The target is a Coenzyme Q-binding protein COQ10 START domain-containing protein from unclassified Hydrogenophilales.

Target sequence: MKTARYFALLFSLLVPPALANATADAPLTVIQNGSQLSVEGWLETRATREIAWSVLTDYEHFPEFVPGIRANRVLESQRRVKTIAQSGEIVAGLFRLLYDGTLRVEESPGEGLTILFLSGPFKDVSGEWRMPRAEKKLPLRLVYRMNMDMMKTPFPPPLAPSIAEQQVRTWVEVFAHEMDKRMDNRMERRKAN

Starting minibinder: MKKKKLSPEEKASLVAALSDEAKKIIEAMGDDDVEITFTFSDDGVSARIKMKDATVEIDRPAD

A model of the two together, with the target as the first chain:
Amino acid sequence: MKTARYFALLFSLLVPPALANATADAPLTVIQNGSQLSVEGWLETRATREIAWSVLTDYEHFPEFVPGIRANRVLESQRRVKTIAQSGEIVAGLFRLLYDGTLRVEESPGEGLTILFLSGPFKDVSGEWRMPRAEKKLPLRLVYRMNMDMMKTPFPPPLAPSIAEQQVRTWVEVFAHEMDKRMDNRMERRKAN
Amino acid sequence: MKKKKLSPEEKASLVAALSDEAKKIIEAMGDDDVEITFTFSDDGVSARIKMKDATVEIDRPAD
């Protein structure tokens, strides 16, 4: 009984890194101009455009699959504009940041969305998802870009580029994984019916 | 396992380094209300910088 209890606890602590199967080594484009930093990455997914869009806009469930987001609540929704209260955590080596902020999302349904932090330590940091409308072939490709002024973030300046790269890499990986997972689940439910 | 008790001079040096990093963060954020807490242990010193919409933690392990 004691040995079985220890094994059960050890197995429950060994959560498989399902996210490790994403495109972790996909190339990033990094452009730095003075203190302005732009980091761009992309993902491929087996999901339909509809599923990909539903994942990108599933704001209140981001804490379930986006590491570092602790809460993501829609405060207001007016047509294509959402105001979101976000809290989260960023860890880089011996540096740990807990943050709260509001962000504005402007949706272009089925094509992409833009993100702007309105408050908190990341005020004026922006992001953009693009899902090119003309691409009908599978796998679907999406592009994410983050822009910031490195002198206006709480990151130590030597760490800011590497933290930004890690954040973009993580985001494209976790969103690709979630899109593929929801696509696979839809296919399994259709078979079971 | 090499645990080493920090001397008062070593603690002061770690606090000075953490204070320099905290200053940079406070200047970047621009908040008026800032609370800084230093925690000392056998493993080193950590700083917690609490601001309106952010909390930063920085560790300086003893080596």

All structures and outcomes here are computed, not measured, with each effect reflecting how a prediction rates the interface.

Q: How does the binder mutant I25L/V56S/D59T compare with the starting design?

A: It ranks lower, so the start is kept. The swaps alter the binder's helix and third strand, but neither design docks reliably enough for contacts to explain the difference.

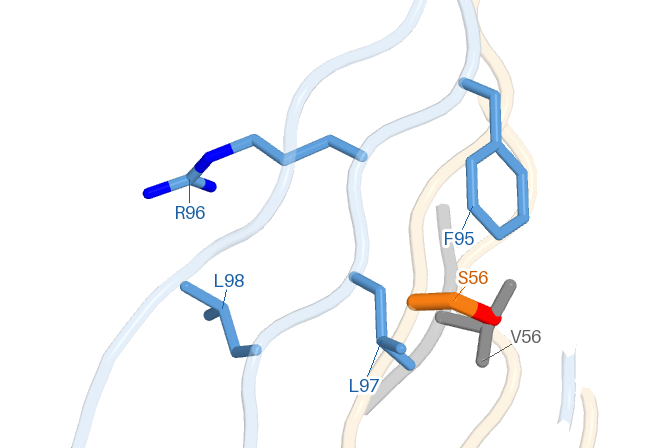
V56S near target F95, R96, L97 and L98, with the old side chain gray, the new one orange and target residues blue. Dashes in these pictures mark polar contacts in a single prediction; the description keeps to bonds found in a majority of the models.

Q: What does I25L/E57N/D59F do to the starting design?

A: The predicted effect is negative, and the start stays. Two acidic residues leave the third strand, but the binder's placement remains too uncertain to say why this hurts.

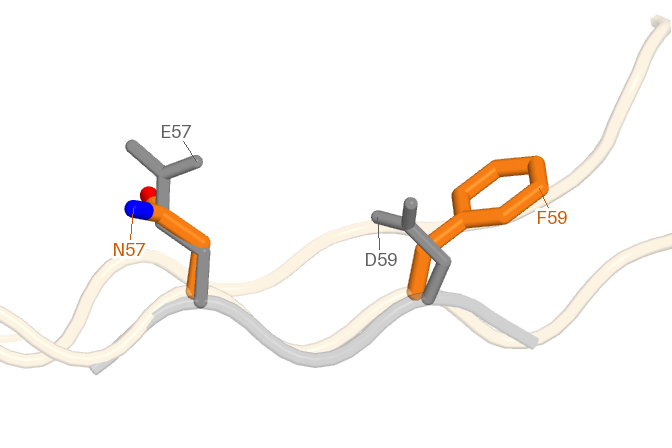
E57N and D59F, with the old binder laid onto the new pose and no target residue near enough to draw.

Q: What happens with S46L, in the binder's second strand?

A: It ranks far higher and becomes the best design so far. The binder now docks in a defined way, although L46 itself makes no consistent target contact. Leucine may stabilize the binder's fold better than the small, polar serine, helping indirectly.

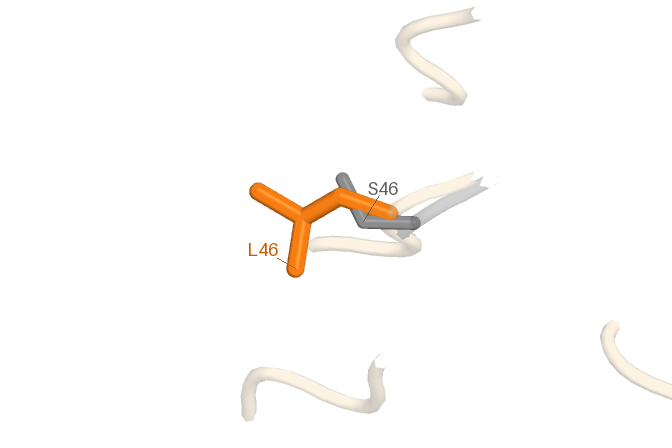
S46L, with the old binder overlaid on the new pose and no target residue within drawing range.

Q: With L46 in place, how does A28Y/E57S/D59V fare?

A: It is predicted to bind much worse and is dropped. Before the swaps, binder A28 grazes target M151, K152 and T153, while binder E57 and D59 form backbone hydrogen bonds with target R96 and L94, as paired strands do. E57 also forms a salt bridge with R96. Afterward, docking is uncertain. A crowding tyrosine or the missing charge could be responsible.

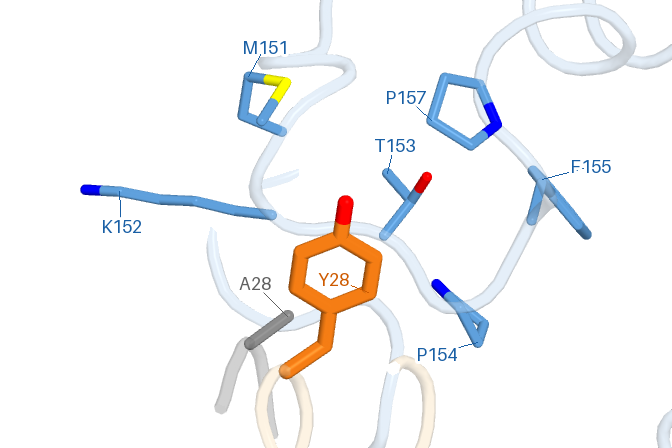
A28Y beside target M151, K152, T153 and P154.

Q: What about D63N, at the binder's C-terminus?

A: The ranking is essentially unchanged, and D63 stays. Neither the acid nor the amide has a lasting contact with the target.

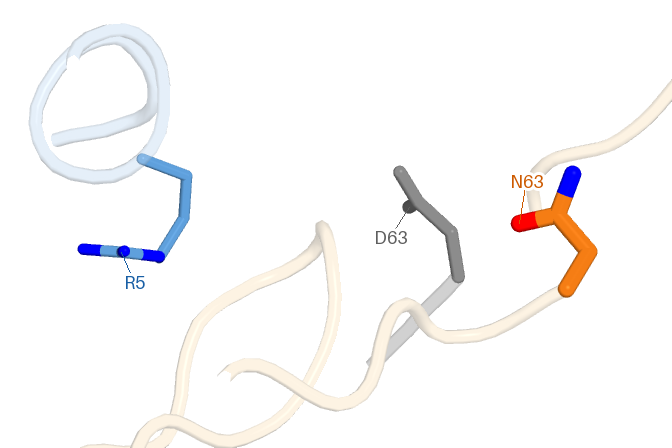
D63N with target R5.

Q: How does M29F, in the binder's helix, affect the design?

A: It is computed to be strongly unfavorable and is discarded. Methionine rests against target P121, T153 and P154, whereas phenylalanine leaves the binder without a reliable placement. This single swap suggests that the site accommodates a flexible chain better than a rigid ring.

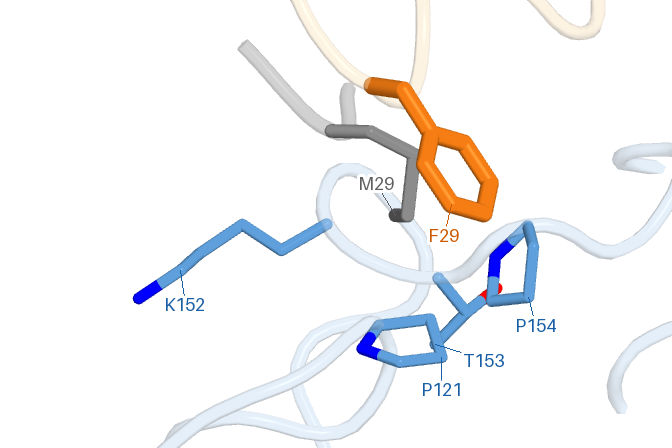
M29F among target P121, K152, T153 and P154.

Q: What is the effect of A17E/M29Q/S41Y?

A: The mutant is predicted to bind better and is carried forward. Binder Q29 still lies against target P121 and P154, and it trades packing on T153 for a hydrogen bond to the backbone of target K152. Binder positions 17 and 41 have no stable contact before or after. The slender, polar glutamine is the likeliest contributor, though it is not tested alone.

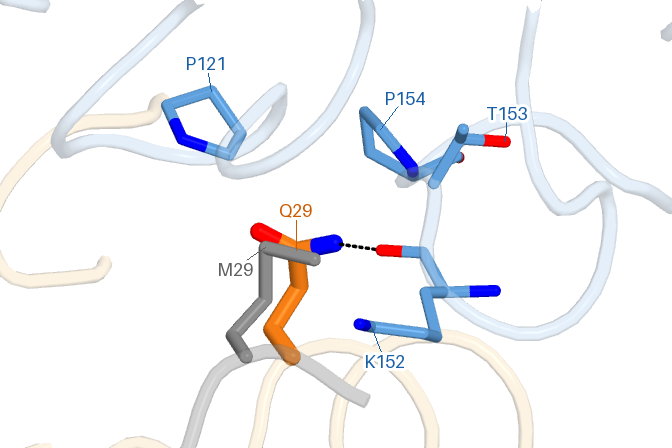
M29Q with target P121, K152, T153 and P154.

Q: Starting from that design, how does E17V/D53Q/E57Q do?

A: It ranks far lower, loses its defined docking and is set aside. Binder D53 had packed against target D100 and G120, with a backbone hydrogen bond to D100, and a longer glutamine may fit that loop poorly. E57Q also removes the charge that pairs with target R96. Position 17 had no regular contact, and the three effects cannot be separated.

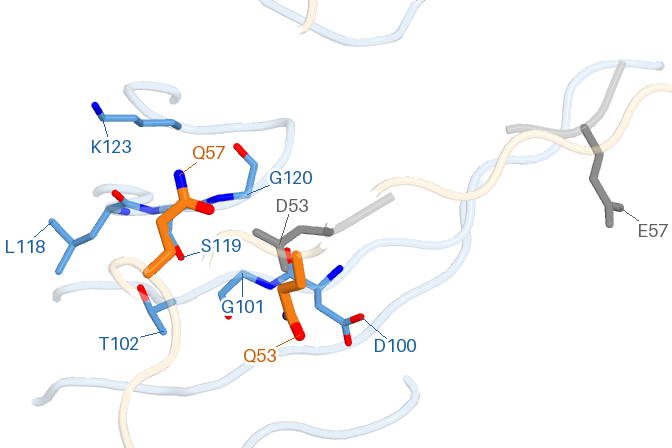
D53Q and E57Q laid onto the earlier design's pose, with target residues including D100, S119 and G120.

Q: What follows from I25V/D53F/R60Q?

A: The predicted effect is strongly negative, so none of these swaps is kept. Binder F53 retains the aspartate's contacts with target D100 and G120, V25 brushes target P154 as isoleucine did, and position 60 stays out of contact. Binder E57 even gains packing against target R96. The contacts do not explain the drop.

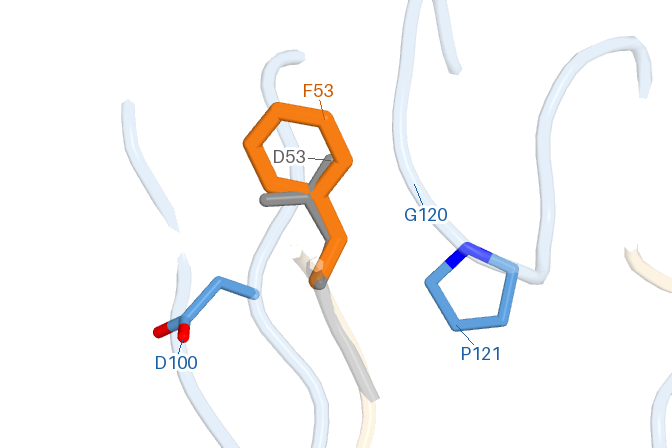
D53F beside target D100, G120 and P121.

Q: Where does E21K/I25T/Q29L rank?

A: It ranks far below the best design so far and is dropped. Binder L29 still meets target P121 and P154, but its hydrocarbon side chain cannot hydrogen bond to the K152 backbone, a plausible part of the cost. Binder T25 only skims target F95 and P154, and position 21 remains uninvolved. New packing of binder T55 and E57 against target L98 and R96 does not compensate.

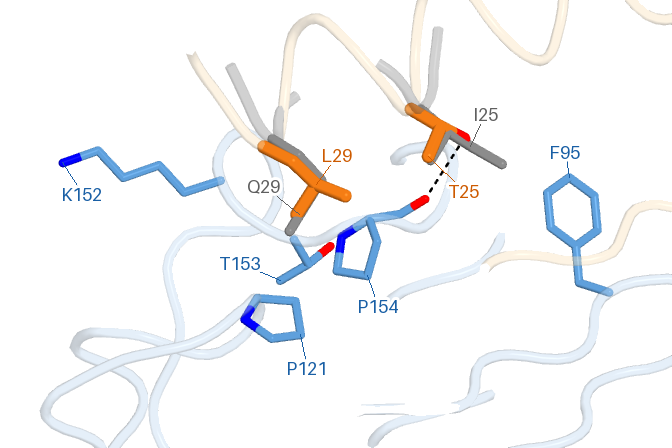
Q29L and I25T with target F95, P121, K152, T153 and P154.

Q: What does A62S do in the binder's tail?

A: The predicted effect is neutral, and the swap is not adopted. Neither residue engages the target consistently.

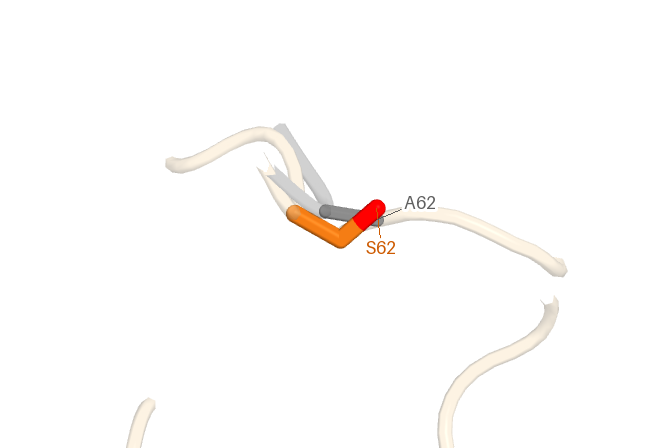
A62S, with the old binder laid onto the new pose and no target residue close enough to show.

Q: How does D53N/D59L/A62S compare with the best design so far?

A: It is predicted to improve binding, and all three swaps are kept. The binder shifts on the target. Its L59 preserves the backbone hydrogen bond and packing with target L94 and also reaches target A4, nonpolar company that suits leucine. Binder N53 keeps the backbone bond to target D100 and packs against G120, perhaps easing repulsion between two aspartates. S62 makes no firm contact and was neutral alone, so the gain probably comes from one or both of the others.

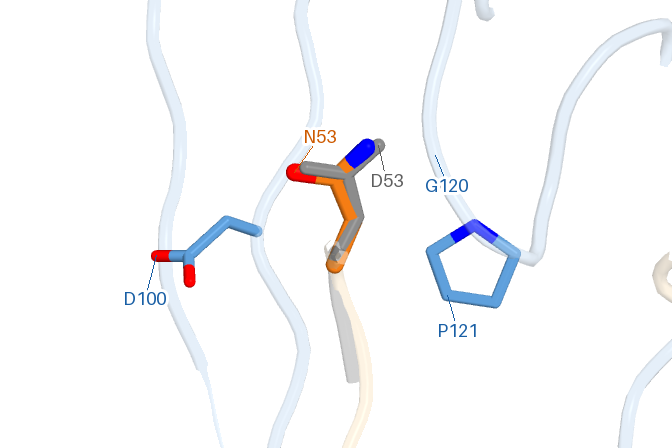
D53N next to target D100, G120 and P121.

Q: On that background, what does A28G/D31E/D32P do?

A: It ranks higher and becomes the best design so far. Binder A28 packed against target K152, while G28 only grazes M151 and K152. Loop positions 31 and 32 have no persistent contact either way. The contacts offer no clear explanation, though glycine might ease crowding or proline might stiffen the loop.

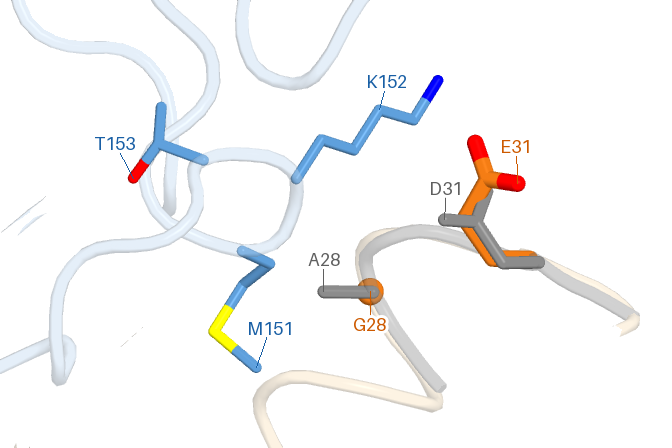
A28G and D31E near target M151, K152 and T153.

Q: What happens with F40L/Y41K/R48T, in the binder's first two strands?

A: The mutant ranks about the same and is not taken up. Binder F40 had brushed target M1, and Y41 had come to lie against target K2 and T3. Their replacements lose these contacts, and position 48 has none either way. Binder D43 and L59 also let go of target A4, and binder L46 of target F7. This grip on the target's N-terminus therefore appears dispensable.

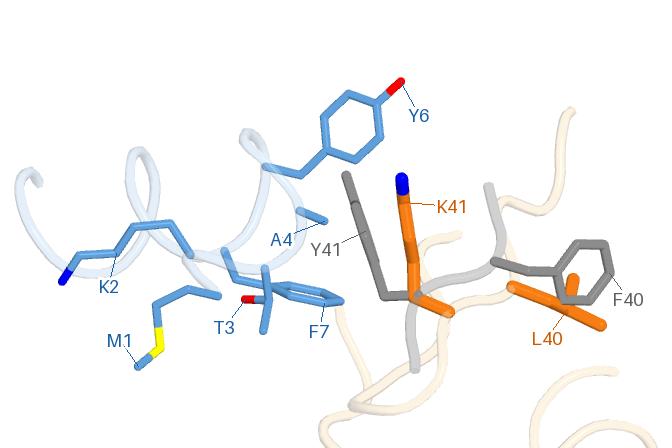
Y41K and F40L by target M1, K2, T3 and A4.

Q: How does Q29M/T55I/E57S fare?

A: It is computed to be unfavorable and is discarded. Binder Q29 was hydrogen bonding to the backbones of target P121 and K152, whereas methionine only packs, against P121, T153 and P154. Binder I55 and S57 keep their backbone bonds to target L98 and R96, but serine gives up the salt bridge and the packing against R96 and F7. Those polar losses plausibly outweigh a new hydrogen bond from binder N53 to target D100.

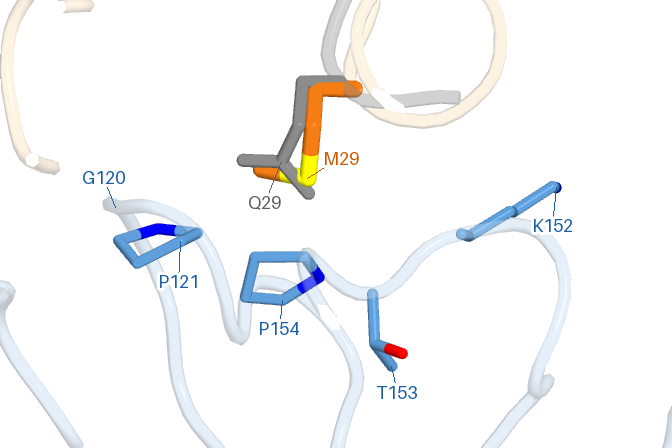
Q29M with target G120, P121, K152, T153 and P154.

Q: What is the result of Q29M/Y41S/T55I?

A: It is predicted to impair binding and is not kept. Binder M29 again lacks glutamine's hydrogen bonds, although I55 adds packing against target L98. Binder S41 leaves target K2 and T3 and just brushes Y6, while binder D43 releases target T3 and A4. Since similar N-terminal losses were tolerated before, suspicion falls on Q29M or T55I, both shared with the previous mutant.

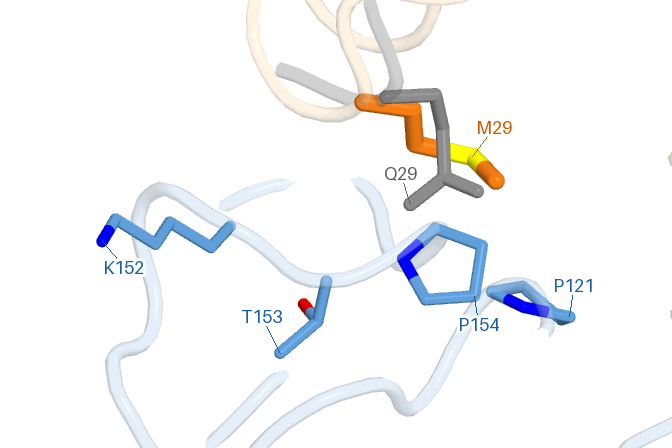
Q29M beside target P121, K152, T153 and P154.

Q: What does Q29W/Y41I/A54I do?

A: It is predicted to bind much worse, no longer docks reliably and is dropped. Binder Q29 and A54 both sat against target P121, so two bulkier side chains may overcrowd that spot, consistent with M29F. Y41I also replaces the ring that lay against target K2 and T3. No swap can be singled out.

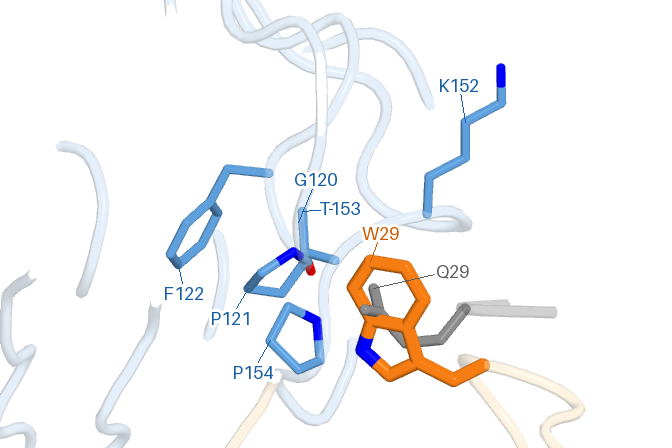
Q29W among target G120, P121, F122, K152, T153 and P154.

The best design overall carries A17E/A28G/M29Q/D31E/D32P/S41Y/S46L/D53N/D59L/A62S. It ranks far higher than the start and has a confidently predicted interface.

Final minibinder: MKKKKLSPEEKASLVAELSDEAKKIIEGQGEPDVEITFTFYDDGVLARIKMKNATVEILRPSD

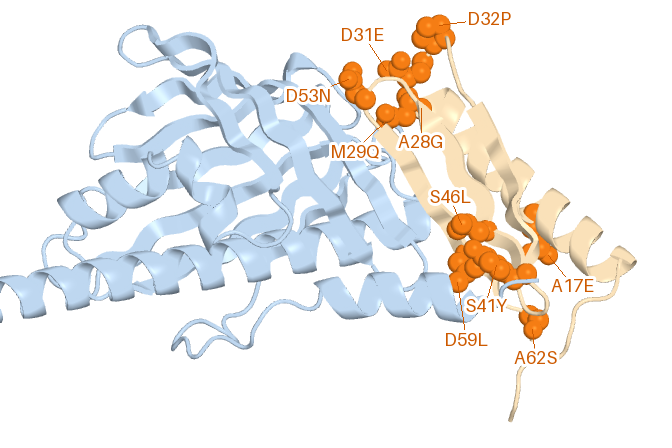
The whole final complex, with the target pale blue, the binder pale orange and side chains that differ from the start as orange spheres.

The predictions favor a binder that pairs its strand with the target's, through backbone hydrogen bonds from binder N53, T55, E57 and L59 to target D100, L98, R96 and L94. Along this edge they favor a short, polar residue at 53, an acid at 57 facing target R96, and leucine at 59 against target A4, F7 and L94. Binder V56 and P61 add nonpolar packing on target F95 and L94.

In the binder's helix, the preferred residues are glutamine at 29, which packs against target P121 and P154 while hydrogen bonding to nearby backbone, a small residue at 28, and isoleucine at 25 against target P154. Leucine at 46 gives the clearest single gain, initially without a direct contact, and ends up against target F7. The binder's tail and its contacts with the target's first few residues seem to matter less.

The predictions argue against an aromatic ring at binder position 29. Less certainly, because these swaps come in combinations, they also disfavor bulk at 28, 53 or 54, losing the polar tip at 29, and removing the charge at 57.